The target is a DUF6916 domain-containing protein from Pseudomonadota. Its binding site combines largely hydrophobic β-strand residues with more polar loops and the C-terminus. The binder is an antibody Fv.

Target sequence: MELLTLEHFAAHVNETYSAQLNDNEVPFVLVEARALSTRPQQGERAAFSLLFRNGSSFLFPQQIYMMRHDSIGEVGIFLVPVAREREGFLYQAIFN

Starting Fv: VH: EVQLVESGAEVKKPGSSVKVSCKASGGSLDYYIVSWVRQAPGQGLEWMGGIIPITGATNYAQKFQGRVTITADRSTSTVYMELSGLRSEDTAVYYCARNVMGAYGFYAFLWGRGTLVTVSS VL: QSVLTQPPSASGTPGQRVTISCSGSSSNIGRFSVYWYQQLPGTAPKLLIYRNNNRPSGVPDRFSGSKSGTSASLAISGLRSEDEADYYCATVDKNGTGLVFGGGTKLTVL

In silico complex, binder last:
């Protein structure tokens, strides 16, 4: 299993990731993929952040979401809500 | 080389509170989950909760909800765990751990040495 | 009662292969990665296996992990006396918010 990096996500900005919640799918649009200033440690990768948008008025809680994307496949992503927008919320994922 | 330096051992009376600190030396905690894990004498590891310092976001194990508070001071790269309403069964070594975040979970390469908290009357 | 079930003890002689099981459920191991920690007496836990079967730098290749369905296994080949320790499996809890640990396995090298 290959370690996911910033480059795996950067090509797919503005694409939708489908999160599975019970029997439903919830769309999260990847709106930003950004390198973070880090010094990788043992077993770590160069850190990056992803910013996802969902337009629902429902605030999705901080947790791991099992996401699916046609090019990346299935990935578990820990999302933290970080901002309210005019319609919906922004959610941050940090990989390191 | 980053190290987590925990505060010293404590002896507490039942009903009181304890606040244990965990300071990163030679690195940052901002983009990690900093977890607290305890281990009672002769017992296994028990996850208590964690914080992401850059956002302030916390999650707590249900067992400790309402008794534990985890906070971060980003200016000093220090995370704190406060446990209230102490009982004798809270006697344990309390570890902080810096977890990387990745696909399908998070895991800790870096652990503090642990802080013994003894609760006795 | 641990959410993840491990045998409380295991043993082997130097040079042998030992396996340690970790049983969970579809809501935890079935969804999330499994991690293994080694704890030598009087020390903090040390990450031994991450993301089911990966070794951190510095962990010998005689340690290996696997996951199948709702269970995971740690294998130690070429057993050595310094492997005598407690071993814990861990994964993400059913809510996706935190971690759960197995009850631990005390490995004795005879």

Heavy- and light-chain residues carry the prefixes H: and L:, target residues carry none, and numbering is sequential along each chain. All structures and binding effects are computed, and none is measured. Each design is built from and compared with the parent sequence, the best found up to that point.

## Design 1

Aspartate is placed at L:Gly96, whose backbone hydrogen-bonds to that of Ile64. The predicted loss is large, and the complex cannot be modelled reliably. Such close backbone pairing may leave little room for a charged side chain.

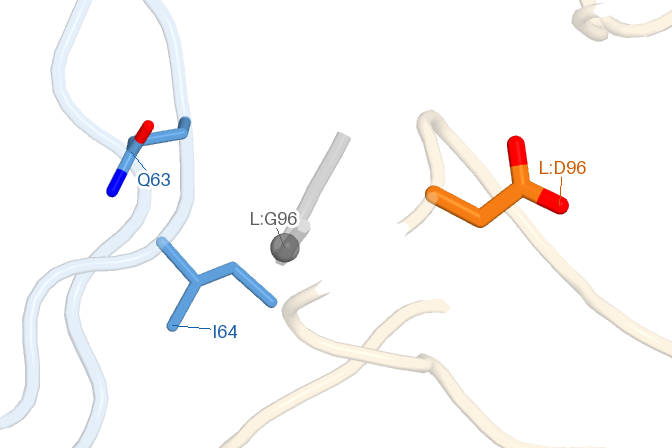
Aspartate in place of L:Gly96 near Gln63 and Ile64, with the old residue gray, the new orange and the target blue. Throughout, dashed lines are the polar contacts of just the one model drawn; only those that persist from model to model count as bonds in the text.

## Design 2

This design has leucine in place of L:Phe32, which rests against Ile64 and Met66. Predicted affinity decreases sharply, leaving the binding mode uncertain. Leucine is also hydrophobic, so the ring's size or flat shape probably matters.

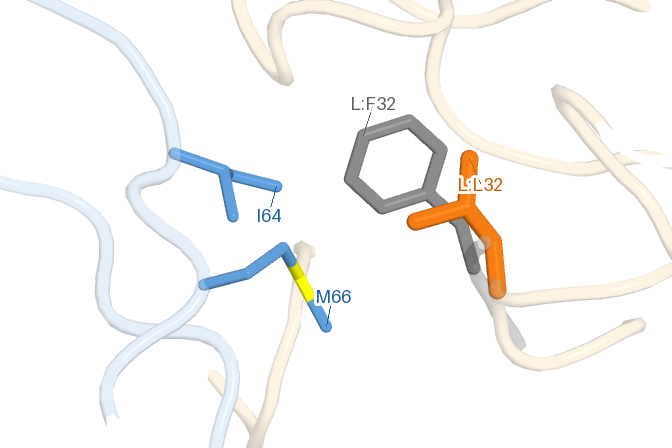
Leucine in place of L:Phe32, beside Ile64 and Met66.

## Design 3

The substitutions are isoleucine in place of H:Thr55, threonine in place of H:Tyr104 and tryptophan in place of L:Asn95. H:Thr55 contacts Val80 and L:Asn95 grazes Gln63, while H:Tyr104 covers Met66, Val75 and Gly76 and hydrogen-bonds to the backbone from Glu74 to Gly76. Predicted affinity is much lower, with no dependable pose. Losing the tyrosine's contacts is a plausible but unisolated cause.

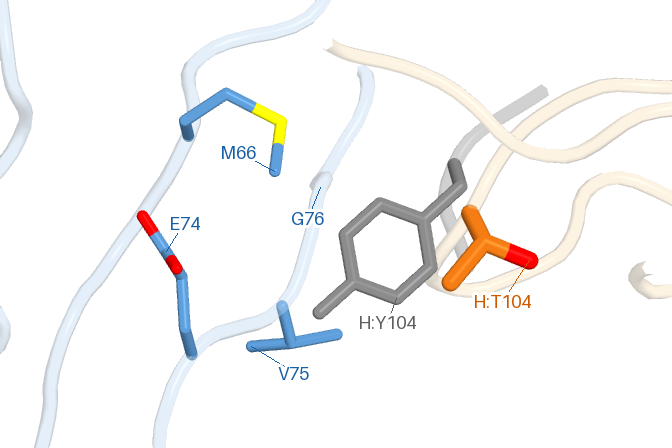
Threonine in place of H:Tyr104, with Met66, Glu74, Val75 and Gly76.

## Design 4

Isoleucine stands in place of both H:Val34 and H:Met101, and serine in place of L:Pro56. H:Val34 has no persistent target contact, H:Met101 lies against Ile94 and hydrogen-bonds to Asn96 through its backbone, and L:Pro56 brushes Gln42.

Predicted affinity increases, and this becomes the parent sequence. H:Ile101 keeps the methionine's contacts, while neither H:Ile34 nor L:Ser56 steadily engages the target. New contacts form with the loop from Gln42 to Glu44, H:Val100 leaves Asn96, and L:Arg51 no longer sits near the like-charged Arg45. A stiffer side chain at H:101 or reduced repulsion could contribute, but no single substitution can be credited.

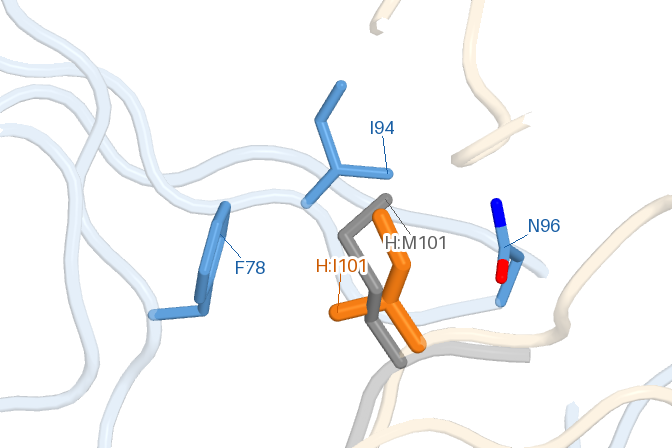
Isoleucine in place of H:Met101, with Phe78, Ile94 and Asn96.

## Design 5

Glycine is in place of H:Tyr31, aspartate in place of H:Asn59 and valine in place of H:Leu110. The tyrosine contacts Leu36, Ile94 and Asn96, the asparagine hydrogen-bonds to Gln62, and the leucine grazes Gln42. A large predicted loss follows, and the interface is unresolved. Removing the ring or adding a charge beside Gln62 could be responsible.

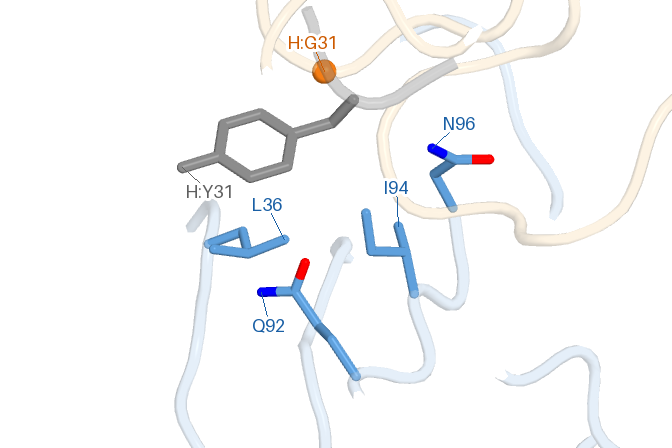
Glycine in place of H:Tyr31, with Leu36, Gln92, Ile94 and Asn96.

## Design 6

Valine is tested in place of L:Arg31, which only brushes Met66. Predicted affinity is far lower. The valine settles against Met66, while heavy-chain contacts with Val80, Gln42 and Gly43 disappear. These modest changes do not explain so large a loss.

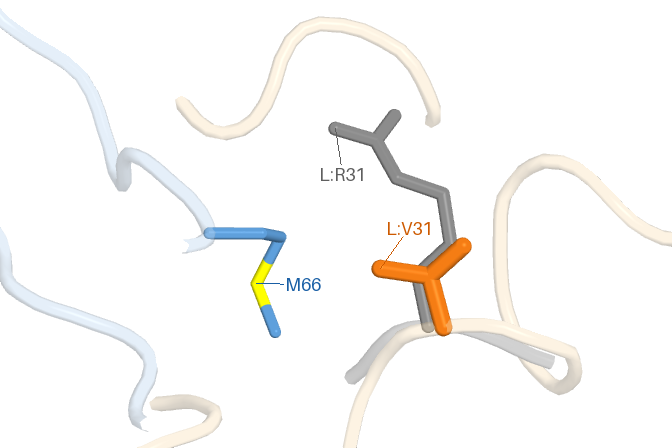
Valine in place of L:Arg31, beside Met66.

## Design 7

This design puts alanine in place of H:Phe109, which leans on Gln42. Predicted affinity is essentially unchanged, and the parent sequence is kept. Alanine makes no lasting target contact, and H:Arg98 and H:Val100 release Gln42 and Gly43, suggesting that this stretch of loop contributes little.

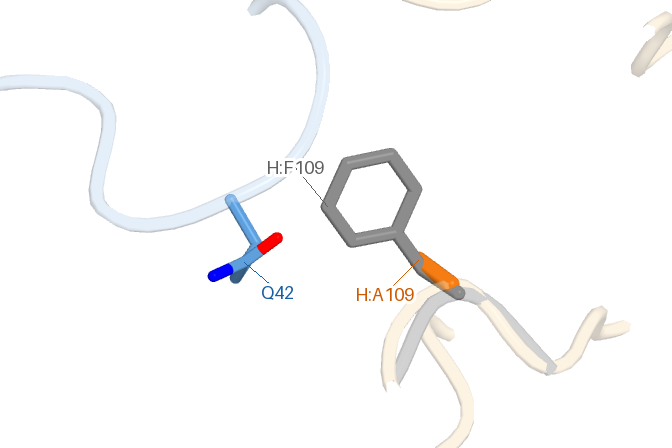
Alanine in place of H:Phe109, near Gln42.

## Design 8

Tyrosine is introduced in place of L:Val92, a packing partner of Ile64. There is no appreciable predicted gain or loss, so valine stays. Tyrosine also meets Ile64, and the heavy chain gains some contacts while losing others. The position apparently accepts extra bulk without profiting from it.

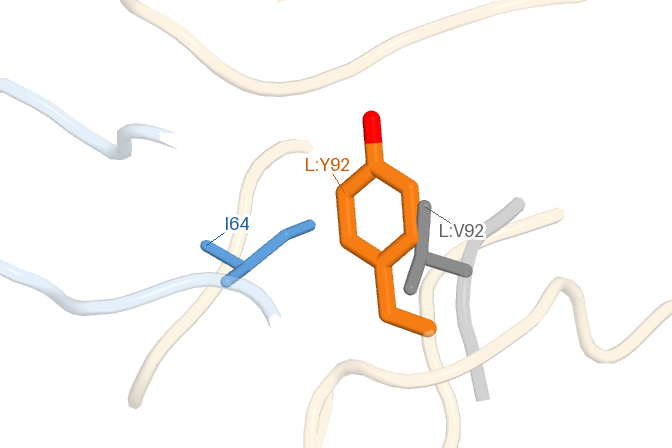
Tyrosine in place of L:Val92, beside Ile64.

## Design 9

Here arginine is in place of H:Tyr104, which engages Met66 and the strand from Glu74 to Gly76. Predicted affinity decreases steeply, and no reliable complex emerges. A flexible, charged side chain probably cannot reproduce the tyrosine's combination of flat packing and hydrogen bonding.

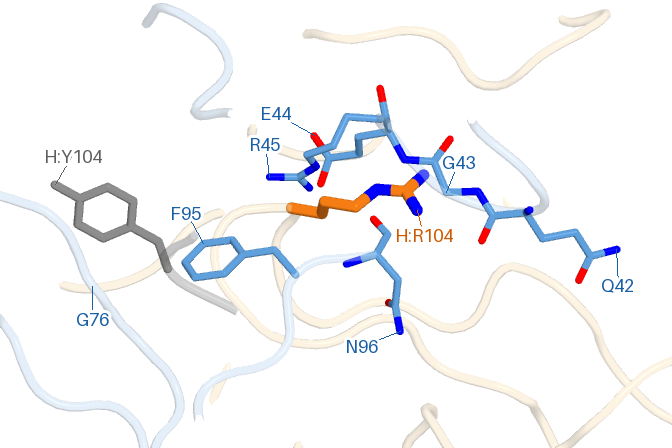
Arginine in place of H:Tyr104, with Gln42 to Arg45, Gly76, Phe95 and Asn96.

## Design 10

The design combines histidine in place of H:Ala57, serine in place of H:Asn59 and glutamine in place of H:Leu110. H:Ala57 lightly touches Gln62 and Val80, H:Asn59 hydrogen-bonds to Gln62, and H:Leu110 grazes Gln42. The result is a large predicted loss and an uncertain pose. Crowding or a lost hydrogen bond near Gln62 may contribute.

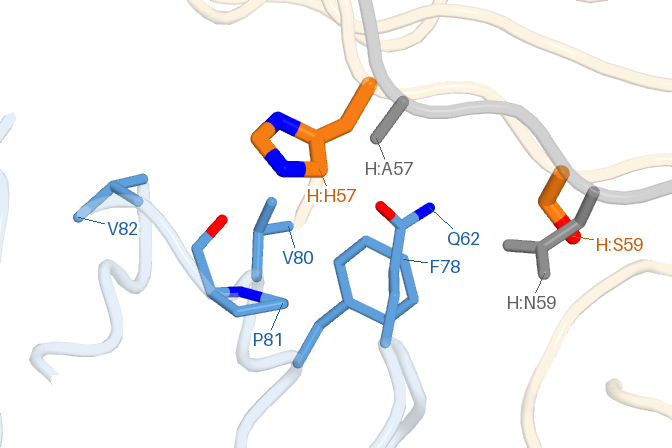
Histidine in place of H:Ala57 and serine in place of H:Asn59, near Gln62, Phe78 and Val80.

## Design 11

Alanine is in place of H:Thr55, aspartate in place of H:Asn59 and glutamate in place of L:Gly96. The original residues contact Val80, Gln62 and Ile64, respectively. Predicted affinity is much lower, with no well-defined interface. This echoes the acidic substitution at L:96 in design 1, although the other changes may also matter.

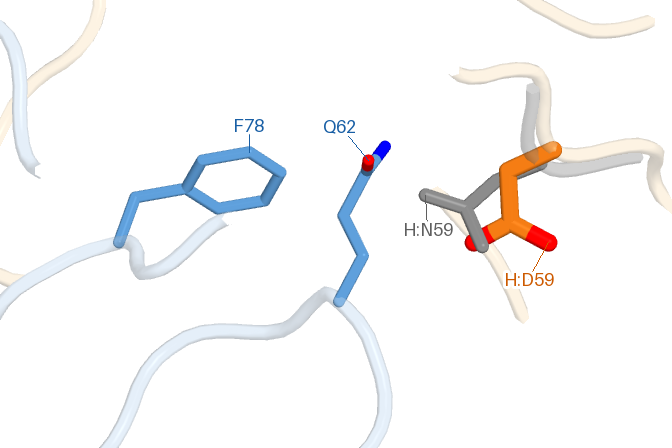
Aspartate in place of H:Asn59, with Gln62 and Phe78.

## Design 12

Tyrosine in place of H:Phe106 adds a hydroxyl to a ring that sits against Phe78. The predicted loss is large, and the Fv can no longer be positioned with confidence. The hydroxyl may lack room or a hydrogen-bond partner in this nonpolar contact.

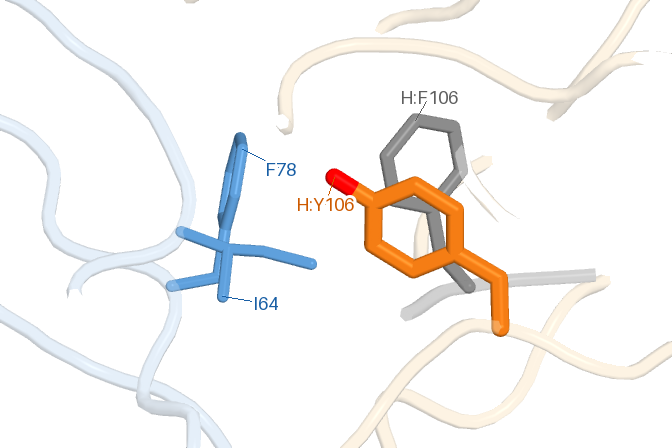
Tyrosine in place of H:Phe106, with Ile64 and Phe78.

## Design 13

Threonine is in place of both H:Asn59 and H:Asn99, and leucine in place of H:Val100. These residues respectively hydrogen-bond to Gln62, brush Asn96 and rest on Gly43. Predicted affinity decreases greatly. Without a trustworthy pose, the cause cannot be assigned.

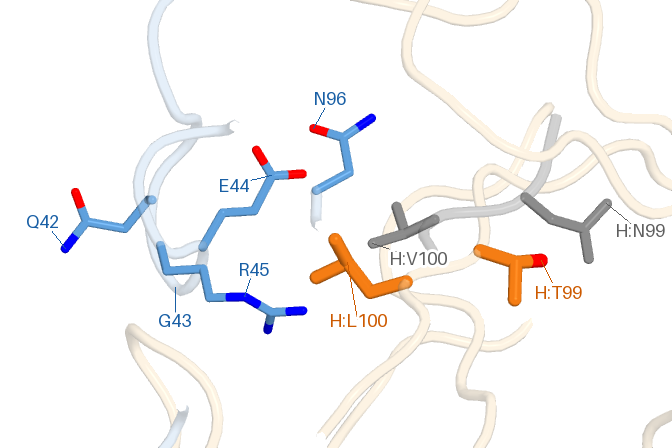
Leucine in place of H:Val100 and threonine in place of H:Asn99, with Gln42 to Arg45 and Asn96.

## Design 14

This design has histidine in place of H:Ile33, serine in place of H:Asn59 and glycine in place of H:Ala103. H:Ile33 contacts Phe78, H:Asn59 hydrogen-bonds to Gln62, and H:Ala103 skims Leu4, Val75, Gly76 and Phe95.

Predicted affinity is lower. Histidine loses Phe78 and serine scarcely reaches Gln62, although glycine pairs with the Gly76 backbone. The new backbone hydrogen bonds here and elsewhere seem not to offset the lost side-chain contacts.

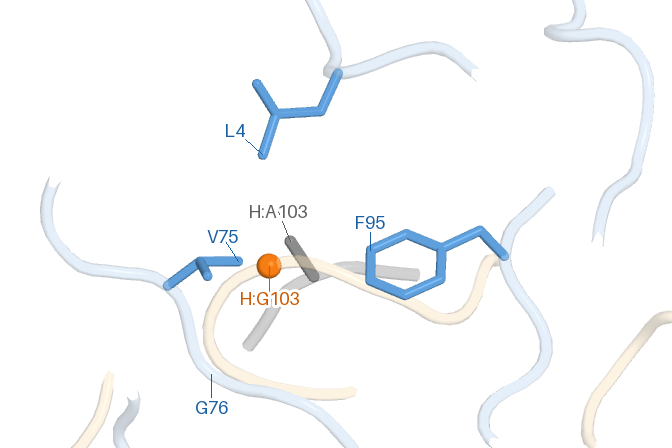
Glycine in place of H:Ala103, with Leu4, Val75, Gly76 and Phe95.

## Design 15

Asparagine is tried in place of H:Phe106, the ring adjoining Phe78. A large predicted loss results, with no reliable binding mode. Together with design 12, this suggests that the position needs a nonpolar side chain of closely fitting size.

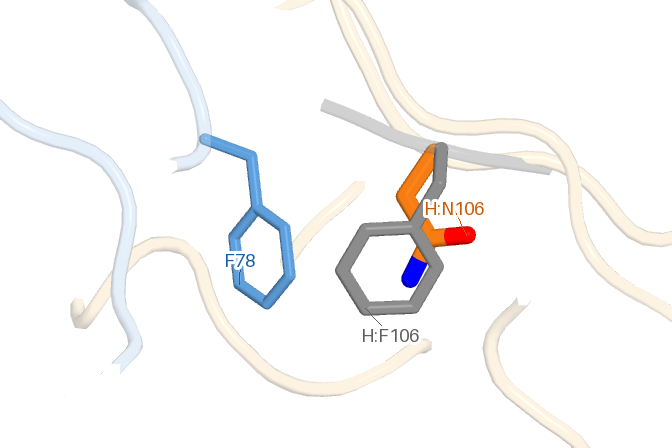
Asparagine in place of H:Phe106, beside Phe78.

## Design 16

The substitutions are threonine in place of H:Ile33, tyrosine in place of H:Ile101 and valine in place of L:Arg31. H:Ile33 meets Phe78, H:Ile101 engages Ile94 and Asn96, and L:Arg31 grazes Met66. Predicted affinity is far lower, and the pose is undetermined. L:Val31 alone gives a large loss in design 6, so little can be inferred about the other two.

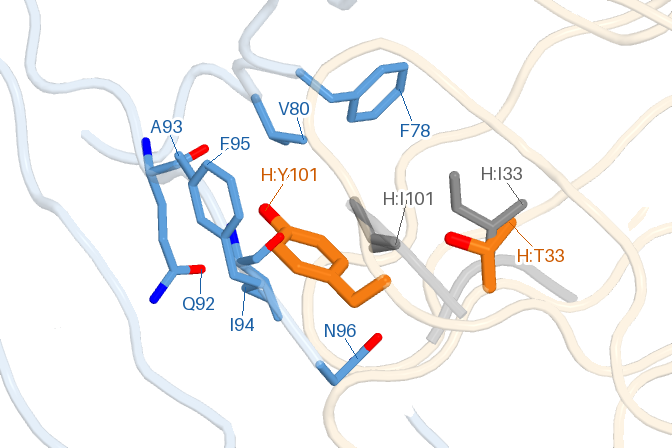
Tyrosine in place of H:Ile101 and threonine in place of H:Ile33, near Phe78, Val80, Ile94 and Asn96.

## Design 17

Aspartate is in place of H:Asn99, glutamine in place of H:Ile101 and histidine in place of L:Gly98. H:Asn99 brushes Asn96, H:Ile101 contacts Ile94 and Asn96, and L:Gly98 has no consistent target partner. Predicted affinity decreases sharply, without a credible complex. Polar glutamine may suit Ile94 poorly, or the other substitutions may distort the binder's loops.

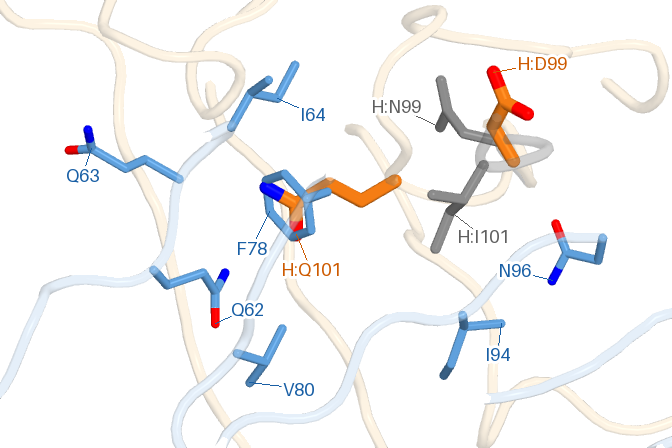
Glutamine in place of H:Ile101 and aspartate in place of H:Asn99, with target residues including Phe78, Ile94 and Asn96.

## Design 18

Tyrosine is introduced in place of H:Thr55, which contacts Val80. Predicted affinity is higher, and the substitution is kept. The tyrosine spans Val80, Val82, Gln92 and Ile94 and hydrogen-bonds to Gln92. This broader coverage of the strands probably outweighs the contacts lost with Gln42 and Gly43.

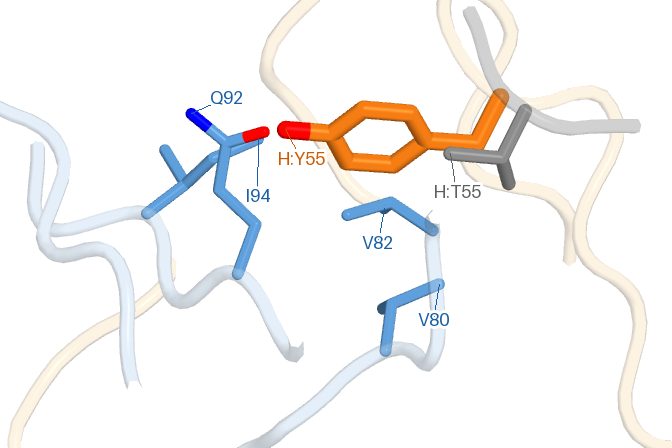
Tyrosine in place of H:Thr55, with Val80, Val82, Gln92 and Ile94.

## Final sequence and target preferences

Design 18 is the best overall, with much higher predicted affinity than the starting Fv. It carries H:Ile34, H:Ile101 and L:Ser56 from design 4, together with H:Tyr55, and its interface is modelled with confidence.

Final Fv: VH: EVQLVESGAEVKKPGSSVKVSCKASGGSLDYYIISWVRQAPGQGLEWMGGIIPIYGATNYAQKFQGRVTITADRSTSTVYMELSGLRSEDTAVYYCARNVIGAYGFYAFLWGRGTLVTVSS VL: QSVLTQPPSASGTPGQRVTISCSGSSSNIGRFSVYWYQQLPGTAPKLLIYRNNNRSSGVPDRFSGSKSGTSASLAISGLRSEDEADYYCATVDKNGTGLVFGGGTKLTVL

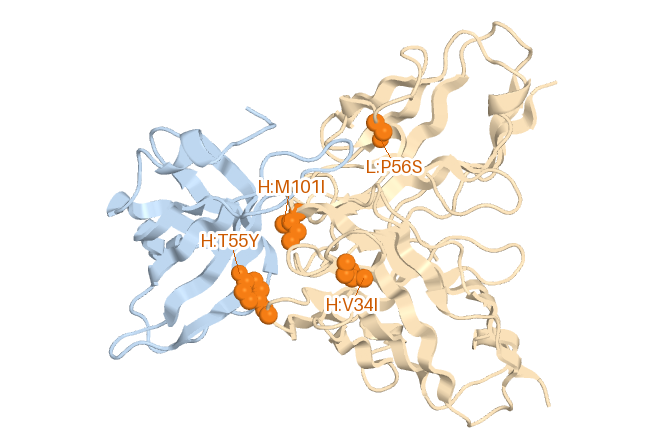
The final complex, with the target pale blue, the binder pale orange and side chains that differ from the start as orange spheres.

The predictions favor a binder that covers the target's hydrophobic strands with well-fitted rings. Single substitutions support tyrosine at H:55 over Val80, Val82 and Ile94, tyrosine at H:104 over Met66 and Val75, phenylalanine at H:106 beside Phe78, and phenylalanine at L:32 against Ile64. They also favor glycine at L:96, where the backbones pair, and arginine over valine at L:31, for unclear reasons.

Combined substitutions give weaker support to isoleucine at H:101 against Ile94, isoleucine at H:33 against Phe78, tyrosine at H:31 against Leu36 and Ile94, and asparagine at H:59 as a partner for Gln62. Contacts with Gln42 and Gly43 appear dispensable, and H:109 and L:92 each tolerate a marked change in size. The predictions argue against shrinking the rings that lie on the strands, adding polarity beside Phe78, and placing charge where the binder pairs with the target backbone.